# Nanobody recognition of a phage head completion protein

The target was a phage head completion protein from Synergistales, or possibly one domain of it. Its binding site lay mostly on β-strands, where hydrophobic side chains mingled with charged ones and backbone groups were available for hydrogen bonding.

Target sequence: MRSTTTSIGDLRSRVIISRSERTPDGMGGWSIVPLELAVLWASVRVPSFENGVIAGGEVEIRTHIVRVRQTDITMSVQINDIVTWRGFKLVVKACRPLGREWVDFDCRLEAPE

Starting nanobody: QVQLQESGGGLEQAGDSLRLSCAASGLTFFEYGYGWFRQAPGKEREFVAYIGLSGSTSYYTNSVKGRFTISRDNAKNTVYLQMNSLKPEDTAVYYCARIRAVSLRDLQKGADYWGQGTQVTVSS

Predicted complex (target, then binder):
Amino acid sequence: MRSTTTSIGDLRSRVIISRSERTPDGMGGWSIVPLELAVLWASVRVPSFENGVIAGGEVEIRTHIVRVRQTDITMSVQINDIVTWRGFKLVVKACRPLGREWVDFDCRLEAPE
Amino acid sequence: QVQLQESGGGLEQAGDSLRLSCAASGLTFFEYGYGWFRQAPGKEREFVAYIGLSGSTSYYTNSVKGRFTISRDNAKNTVYLQMNSLKPEDTAVYYCARIRAVSLRDLQKGADYWGQGTQVTVSS
């Protein structure tokens, strides 16, 4: 009975966590620039189909769950931070600590531009 | 011990190109961002360019946008600054720095290791 327990060896995916920042563009406006915060080992999985209904009838779509070790850096990850995995951009929609060892990022795959 | 060594500086004419290199040793290269800074005589050190952990994200001071390109080669543990269309105001000592990226508002505060610098002189 091993499928419900996560160990460090299960973190086989390399991910980059980044955050968009506004920077002055020199013309009185600003531009949005990603700032890469960390390179981490993670477990990335696609959950069973889940549709969350928000008040007002909207569906909240979570396409990927990213599990990482619980550290000061991973506990500082915010909603709308970006997880880059195998070239895909996953937008963090929730951060769920799992005990004291893990945190799950519930993510939505960013639509292509 | 972390060491950064710049090279490639020299005397150029306005309009010419020059490529600076920064070799990093004794550190985990791909876990950090890197920046180029410069200091002209009598002036404070100023930010020039930054490249992120993966090499896919870069940020430049406005005066060099479109002329300078920062890049990195993880196989060689080396950061580059390609400087095109050089101007006399680009004359400075150029420094490479390793950066703990916490904010783009003041990248110099995130720099924990610096190279010794390489002189770039651009004549009119």
């Amino acid at each position: 009975m091993r499928s419900t327990t996560t160990s460090i060896g299960d973190l086989r995916s390399r991910v980059i966590i980044s955050r968009s920042e506004r920077t002055p563009d020199g013309m009185g406006g600003w531009s949005i620039v990603p700032l890469e915060l960390a390179v981490l080992w993670a477990s990335v999985r696609v959950p069973s189909f889940e549709n969350g209904v928000i008040a007002g009838g909207e569906v909240e779509i979570r396409t990927h769950i990213v599990r990482v070790r619980q550290t000061d850096i991973t506990m500082s990850v915010q909603i709308n931070d970006i997880v880059t995995w195998r070239g895909f951009k996953l937008v963090v929609k929730a951060c769920r600590p799992l005990g004291r060892e893990w945190v799950d990022f519930d993510c939505r795959l960013e639509a292509p531009e | 011990q972390v060491q950064l060594q710049e090279s490639g500086g020299g005397l150029e004419q306005a309009g010419d190109s020059l490529r600076l290199s920064c070799a990093a040793s004794g550190l985990t290269f791909f876990e950090y961002g890197y920046g180029w800074f410069r200091q002209a005589p009598g002036k404070e050190r100023e930010f020039v360019a930054y490249i992120g952990l993966s090499g896919s994200t870069s940020y430049y001071t406005n005066s060099v946008k479109g002329r300078f390109t920062i890049s990195r080669d993880n196989a060689k543990n080396t950061v580059y600054l390609q400087m095109n269309s050089l101007k006399p105001e680009d004359t400075a000592v150029y420094y490479c720095a390793r950066i703990r990226a916490v904010s783009l508002r003041d990248l110099q505060k995130g720099a924990d290791y610096w190279g010794q610098g390489t002189q770039v002189t651009v004549s009119s």

Residues were numbered sequentially along each chain, without an antibody scheme. The starting nanobody engaged the target's Val33–Val39 stretch mainly through CDR2, while CDR3 reached the target's Glu21, Thr23 and Leu35. All structures and binding effects were computed, not measured.

## 1. Positions 30, 53 and 103

The first variant put glutamate in place of the binder's Phe30, tryptophan in place of Leu53 and asparagine in place of Ser103. Leu53 had rested against the target's Glu36, Ala38 and Val39; the other two made only marginal contact. Predicted binding was far weaker, and no reliable pose emerged to explain why.

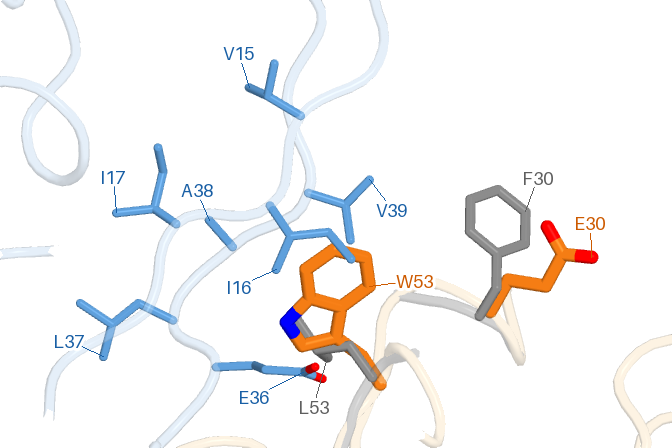
Tryptophan for Leu53 and glutamate for Phe30, overlaid on the earlier pose near target Glu36–Val39, with old side chains gray, new ones orange and target residues blue. In every panel, a dashed line is a polar contact in that particular model; the text follows the consensus of the predictions, so the two can differ.

## 2. Positions 33, 53 and 57

Prolines went in place of the binder's Gly33 and Leu53, and valine in place of Thr57. Gly33 had no steady contact, Leu53 supplemented its packing with a backbone hydrogen bond to target Glu36, and Thr57 touched target Pro34. Predicted affinity rose, making this the best design so far.

The binder shifted. Pro33 met target Leu37, Pro53 kept the packing without the hydrogen bond, and Val57 touched target Pro34 and Glu36. Binder Glu31 and Tyr50 gained hydrogen bonds to the target backbone at Val39 and Glu36, respectively. The prolines may have stiffened the loops in a shape suited to this strand, although no substitution was tested alone.

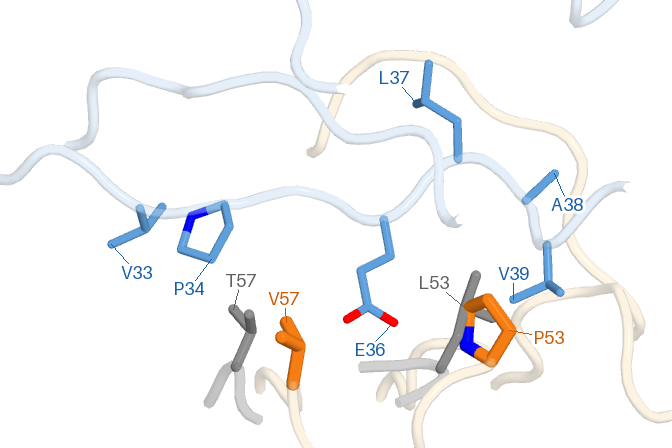
Proline for Leu53 and valine for Thr57, beside target Pro34, Glu36, Ala38 and Val39.

## 3. Positions 30 and 52

Leucine was tried in place of Phe30, which lay against target Arg14 and Val39, and asparagine in place of Gly52, which grazed target Glu36. The variant was a much poorer predicted binder and could not be placed with confidence. Lost aromatic packing or crowding at the glycine could have been responsible.

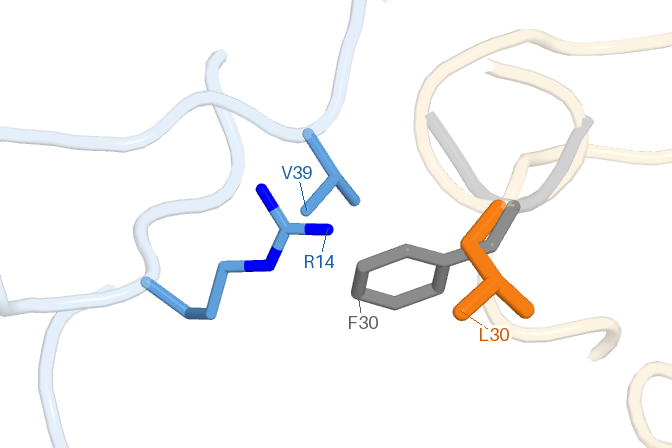
Leucine for Phe30, overlaid on the earlier pose beside target Arg14 and Val39.

## 4. Positions 30 and 100

This variant carried valine in place of Phe30, the partner of target Arg14 and Val39, and tyrosine in place of Arg100, which lightly touched target Asp72 and Ile73. Predicted affinity fell steeply. The pose was uncertain, but valine probably covered less than the ring had, and tyrosine removed a positive charge near an acidic residue.

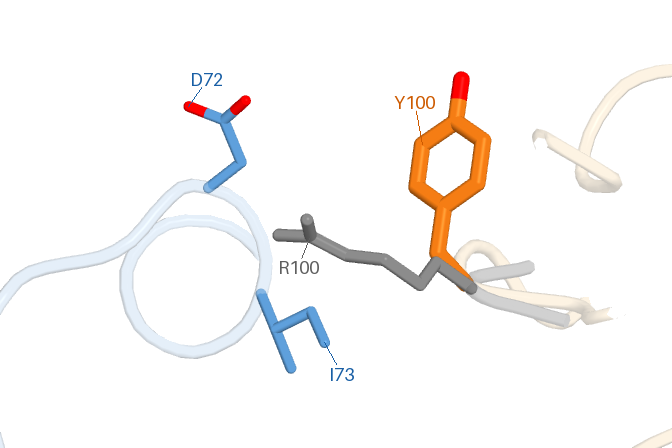
Tyrosine for Arg100, near target Asp72 and Ile73.

## 5. Positions 33 and 103

Leucine stood in place of Pro33, which contacted target Leu37, and aspartate in place of Ser103, which skimmed target Glu21 and Leu35. The pair was predicted to be very damaging. No dependable complex was obtained; a looser CDR1 and repulsion from target Glu21 were both possible causes.

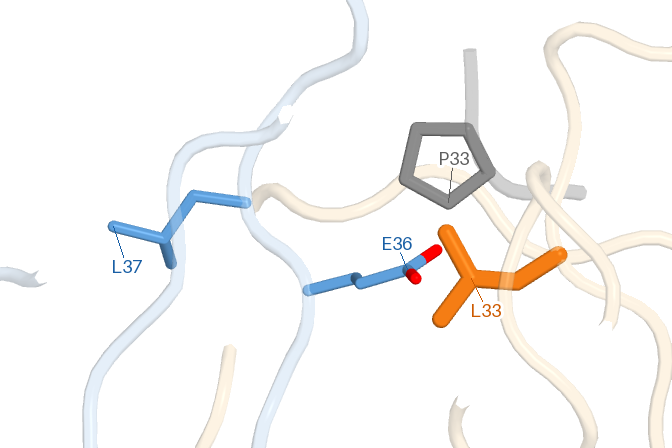
Leucine for Pro33, near target Glu36 and Leu37.

## 6. Positions 31, 33 and 100

The binder received tryptophan in place of Glu31, isoleucine in place of Pro33 and histidine in place of Arg100. Glu31 had formed a salt bridge with target Arg14 and a backbone hydrogen bond with Val39. Pro33 touched target Leu37, and Arg100 brushed target Asp72 and Ile73. Predicted binding was much weaker, and without a trustworthy pose the loss could not be traced to any contact.

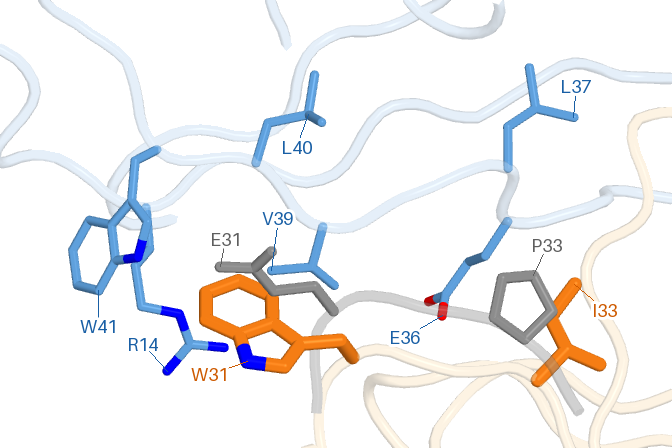
Tryptophan for Glu31 and isoleucine for Pro33, near target Arg14, Leu37, Val39 and Trp41.

## 7. Positions 33, 59 and 104

Arginine went in place of Pro33, and threonines in place of Tyr59 and Leu104. On the target, the proline had covered Leu37, the tyrosine Val33 and Pro34, and the leucine Glu21 and Leu35. Predicted affinity was far lower. No convincing pose remained, perhaps because charged or small polar side chains suited these largely hydrophobic contacts badly.

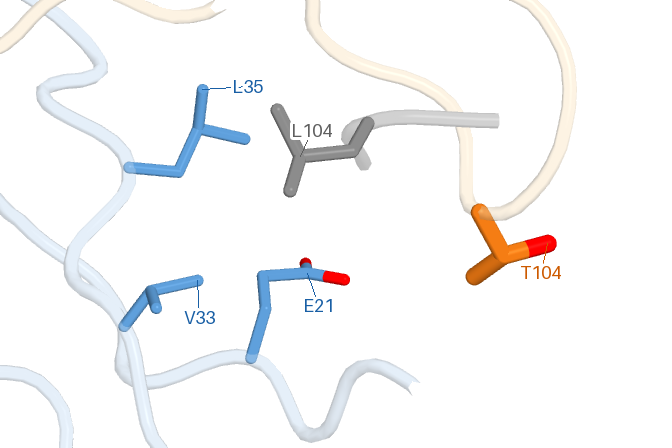
Threonine for Leu104, overlaid on the earlier pose near target Glu21, Val33 and Leu35.

## 8. Positions 31, 57 and 103

The substitutions were isoleucine in place of Glu31, threonine in place of Val57 and tryptophan in place of Ser103. Glu31 had bonded to target Arg14 and Val39, Val57 lay against target Pro34 and Glu36, and Ser103 was peripheral. A far poorer predicted binder resulted. Its placement was unresolved, leaving the cause open.

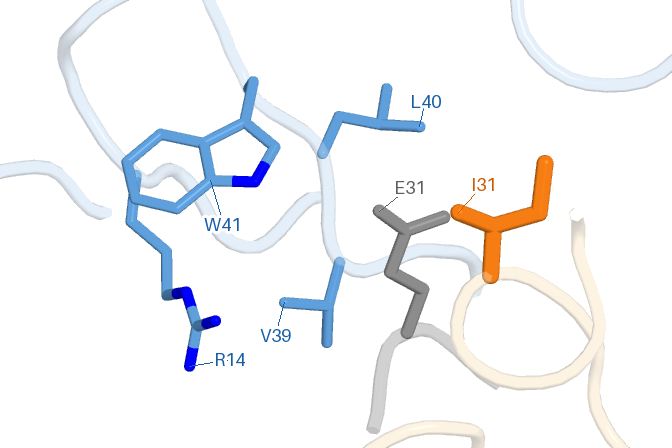
Isoleucine for Glu31, near target Arg14, Val39 and Trp41.

## 9. Positions 104 and 107

Isoleucine was put in place of Leu104, which touched target Glu21 and Leu35, and methionine in place of Leu107, which had no lasting contact. Predicted binding was stronger, and this became the best design so far.

Ile104 made a backbone hydrogen bond to target Glu21 and extended its packing to Thr23 and Val33. Met107 only grazed target Leu35, against which binder Val102 now settled. Hydrogen bonds from Tyr59 to target Pro34 and from Val102 to target Arg19 disappeared. The β-branched isoleucine plausibly fitted this surface better, though methionine may also have contributed.

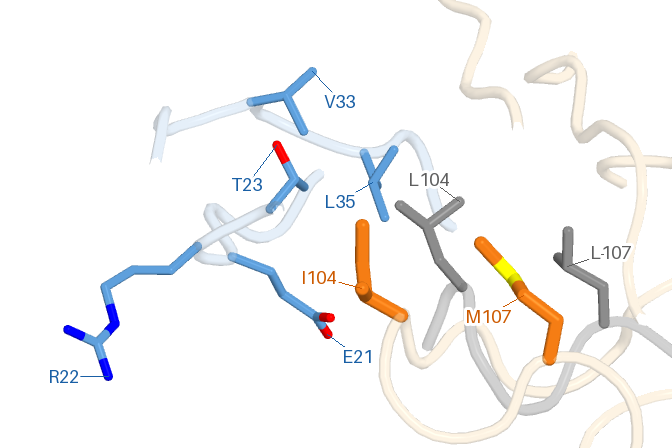
Isoleucine for Leu104 and methionine for Leu107, near target Glu21, Thr23, Val33 and Leu35.

## 10. Positions 31 and 59

Asparagine in place of Glu31 was combined with tryptophan in place of Tyr59. By now Glu31 held only its backbone bond to target Val39, and Tyr59 scarcely reached target Thr23 and Leu35. Predicted affinity fell. Asn31 kept the backbone bond and Trp59 packed against target Thr23 and Val33, so the contacts did not explain the decline.

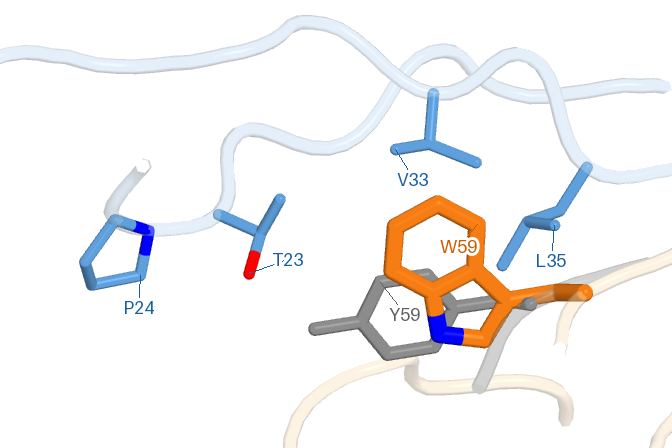
Tryptophan for Tyr59, near target Thr23, Val33 and Leu35.

## 11. Positions 30, 54 and 102

Tyrosine went in place of Phe30, and threonines in place of Ser54 and Val102. Phe30 had leaned on target Arg14, Ser54 hydrogen-bonded to target Glu36, and Val102 covered target Leu35 and Leu37. The variant was a poorer predicted binder.

Tyr30 and Thr54 preserved the old contacts, Thr54 also reached target Ile16, and Ser103 gained a hydrogen bond to target Glu21. Thr102, however, lost target Leu35. Placing a hydroxyl beside two leucines may have outweighed the gains.

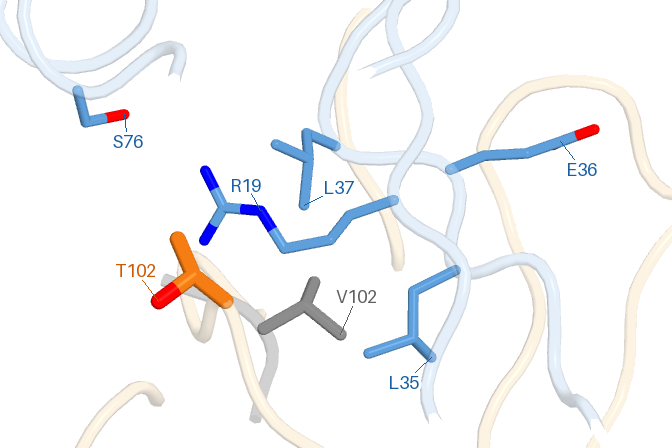
Threonine for Val102, near target Arg19, Leu35 and Leu37.

## 12. Positions 33 and 100

Leucine was tried in place of Pro33, the partner of target Leu37, with lysine in place of Arg100, which now packed against target Asp72 and formed a salt bridge with it. Predicted affinity was much lower.

The Leu37 contact and the salt bridge survived, but the packing against Asp72 did not. Binder Glu31 and Tyr50 lost their bonds to the target backbone at Val39 and Glu36, with Tyr50 switching to Pro34, and Val102 left target Leu35. Proline's value therefore seemed to lie partly in positioning other residues.

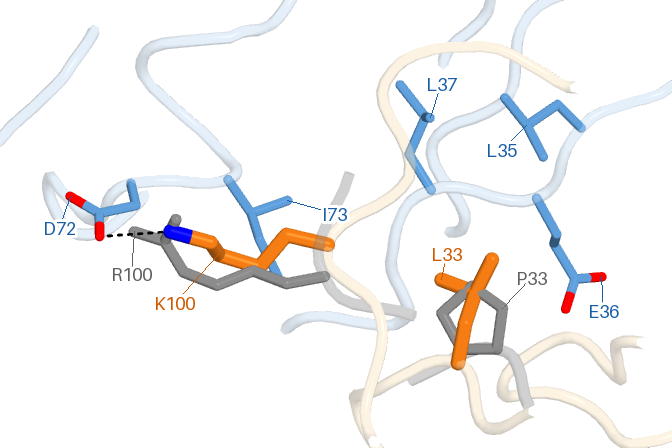
Leucine for Pro33 and lysine for Arg100, near target Leu37, Asp72 and Ile73.

## 13. Positions 30 and 31

This variant had tyrosine in place of Phe30, which rested on target Arg14, and alanine in place of Glu31, whose backbone paired with target Val39. Predicted affinity was higher, and the variant became the best design so far.

Tyr30 packed against target Arg14 and Val39 and hydrogen-bonded to Trp41. Ala31 retained the backbone bond, and Arg100 gained packing against target Ile73. Tyr30 had not made its hydrogen bond in variant 11, so the smaller neighbor may have helped it into position.

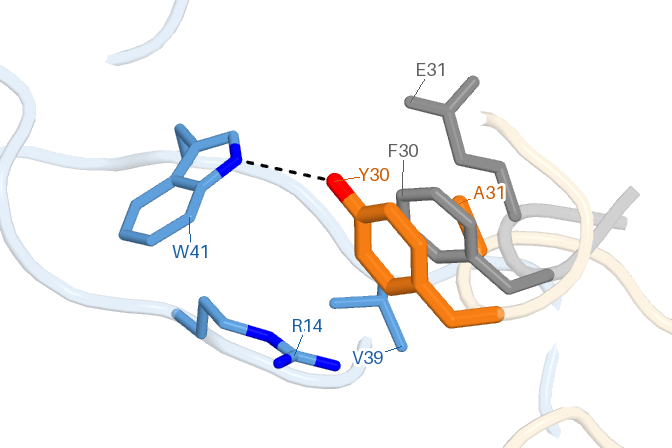
Tyrosine for Phe30 and alanine for Glu31, beside target Arg14, Val39 and Trp41.

## 14. Positions 50 and 54

Tryptophan stood in place of Tyr50 and alanine in place of Ser54. Both old residues had hydrogen-bonded to target Glu36, and Tyr50 also touched target Leu35. The combination was predicted to be severely damaging. No pose was secure, but removing two hydroxyls directed at the same target residue was a plausible cause.

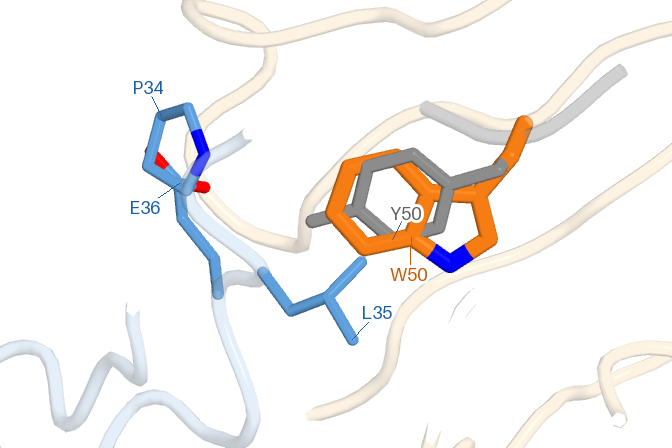
Tryptophan for Tyr50, near target Pro34, Leu35 and Glu36.

## 15. Positions 52 and 59

Serine went in place of Gly52, which just reached target Glu36, and aspartate in place of Tyr59, which now hydrogen-bonded to target Thr23 and lay against Val33. Predicted binding was far weaker, with no credible pose. As in variant 3, a ring was lost while the glycine gained a side chain, and either change could have mattered.

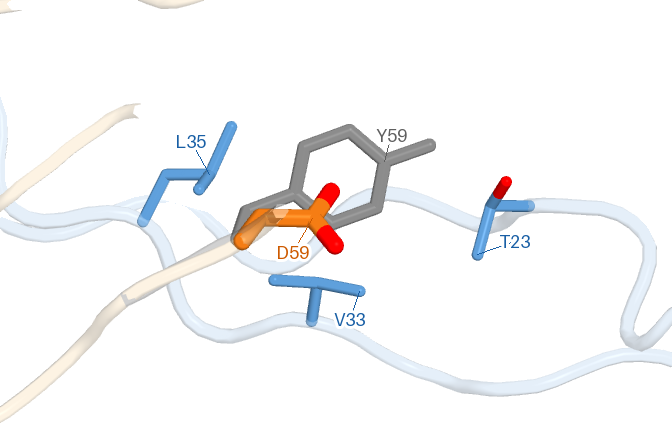
Aspartate for Tyr59, overlaid on the earlier pose near target Thr23, Val33 and Leu35.

## 16. Positions 33 and 104

Leucines were put in place of Pro33, which touched target Leu37, and Ile104, which spanned target Glu21, Thr23, Val33 and Leu35. Predicted affinity fell sharply.

The binder moved. Leu33 touched target Leu37 and Ala38, and a few contacts formed elsewhere, but Leu104 kept only target Leu35 and Tyr30 lost its hold on target Arg14, Val39 and Trp41. Side-chain shape apparently mattered more than hydrophobicity alone.

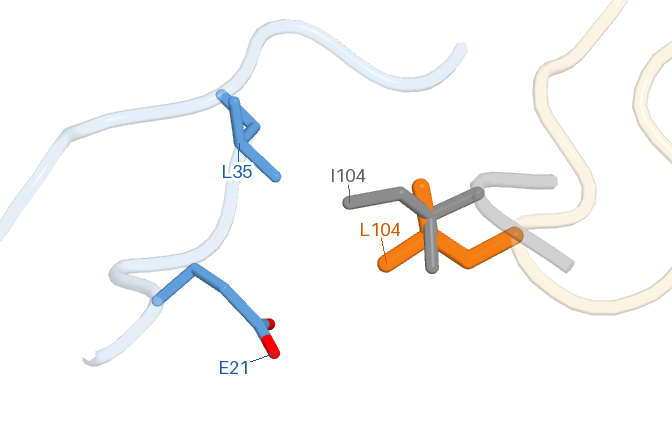
Leucine for Ile104 near target Glu21 and Leu35, with the old binder overlaid on the new pose.

## 17. Positions 30, 31 and 100

The binder took tryptophan in place of Tyr30, glycine in place of Ala31 and asparagine in place of Arg100. Tyr30 had hydrogen-bonded to target Trp41 and Ala31 to target Val39, while Arg100 paired with target Asp72. This was a much poorer predicted binder.

Trp30 packed against target Arg14, Val39 and Trp41 without the hydrogen bond, Gly31 kept the backbone bond, and Asn100 hardly reached target Asp72 and Ile73. The lost polar interactions, perhaps with glycine's flexibility, were the likely reason.

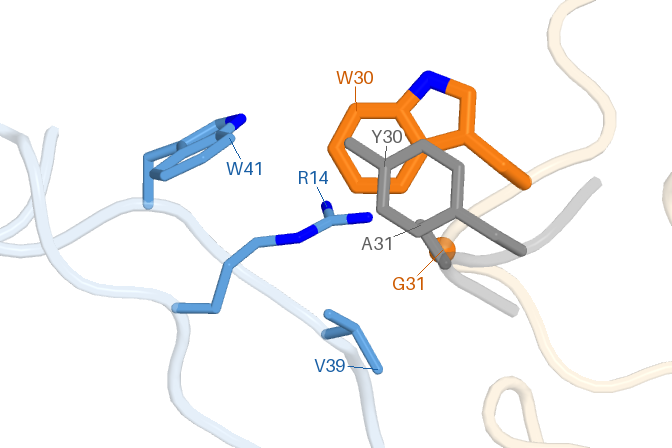
Tryptophan for Tyr30 and glycine for Ala31, beside target Arg14, Val39 and Trp41.

## The resulting design

Variant 13 was the best overall, a far better predicted binder than the start, with a confidently modelled interface. It carried Pro33, Pro53 and Val57 from variant 2, Ile104 and Met107 from variant 9, and its own Tyr30 and Ala31.

Final nanobody: QVQLQESGGGLEQAGDSLRLSCAASGLTFYAYPYGWFRQAPGKEREFVAYIGPSGSVSYYTNSVKGRFTISRDNAKNTVYLQMNSLKPEDTAVYYCARIRAVSIRDMQKGADYWGQGTQVTVSS

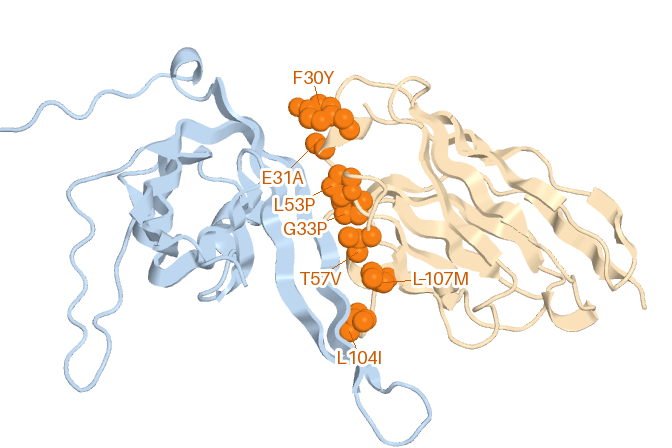
The final complex, with the target pale blue, the binder pale orange and side chains that differ from the start as orange spheres.

## What the target wanted from a binder

The predictions favored hydrogen bonds along the target's Val33–Val39 stretch, flanked by close hydrophobic packing. In CDR1, that meant tyrosine at 30 for target Arg14 and Trp41, alanine at 31 pairing backbones with target Val39, and proline at 33 over target Leu37. In CDR2, the hydroxyl-bearing Tyr50 and Ser54 bonded to target Glu36, compact Pro53 and Val57 packed around it, and Tyr59 met target Thr23 and Val33. In CDR3, arginine at 100 complemented target Asp72, while nonpolar Val102, Ile104 and Met107 gathered on target Leu35.

The predictions disfavored variants that replaced the binder's Pro33 or Arg100, enlarged Gly52, removed the rings at 30 or 59, or put polar threonine at 102 or 104. Because substitutions always came in groups, each of these preferences remained an inference.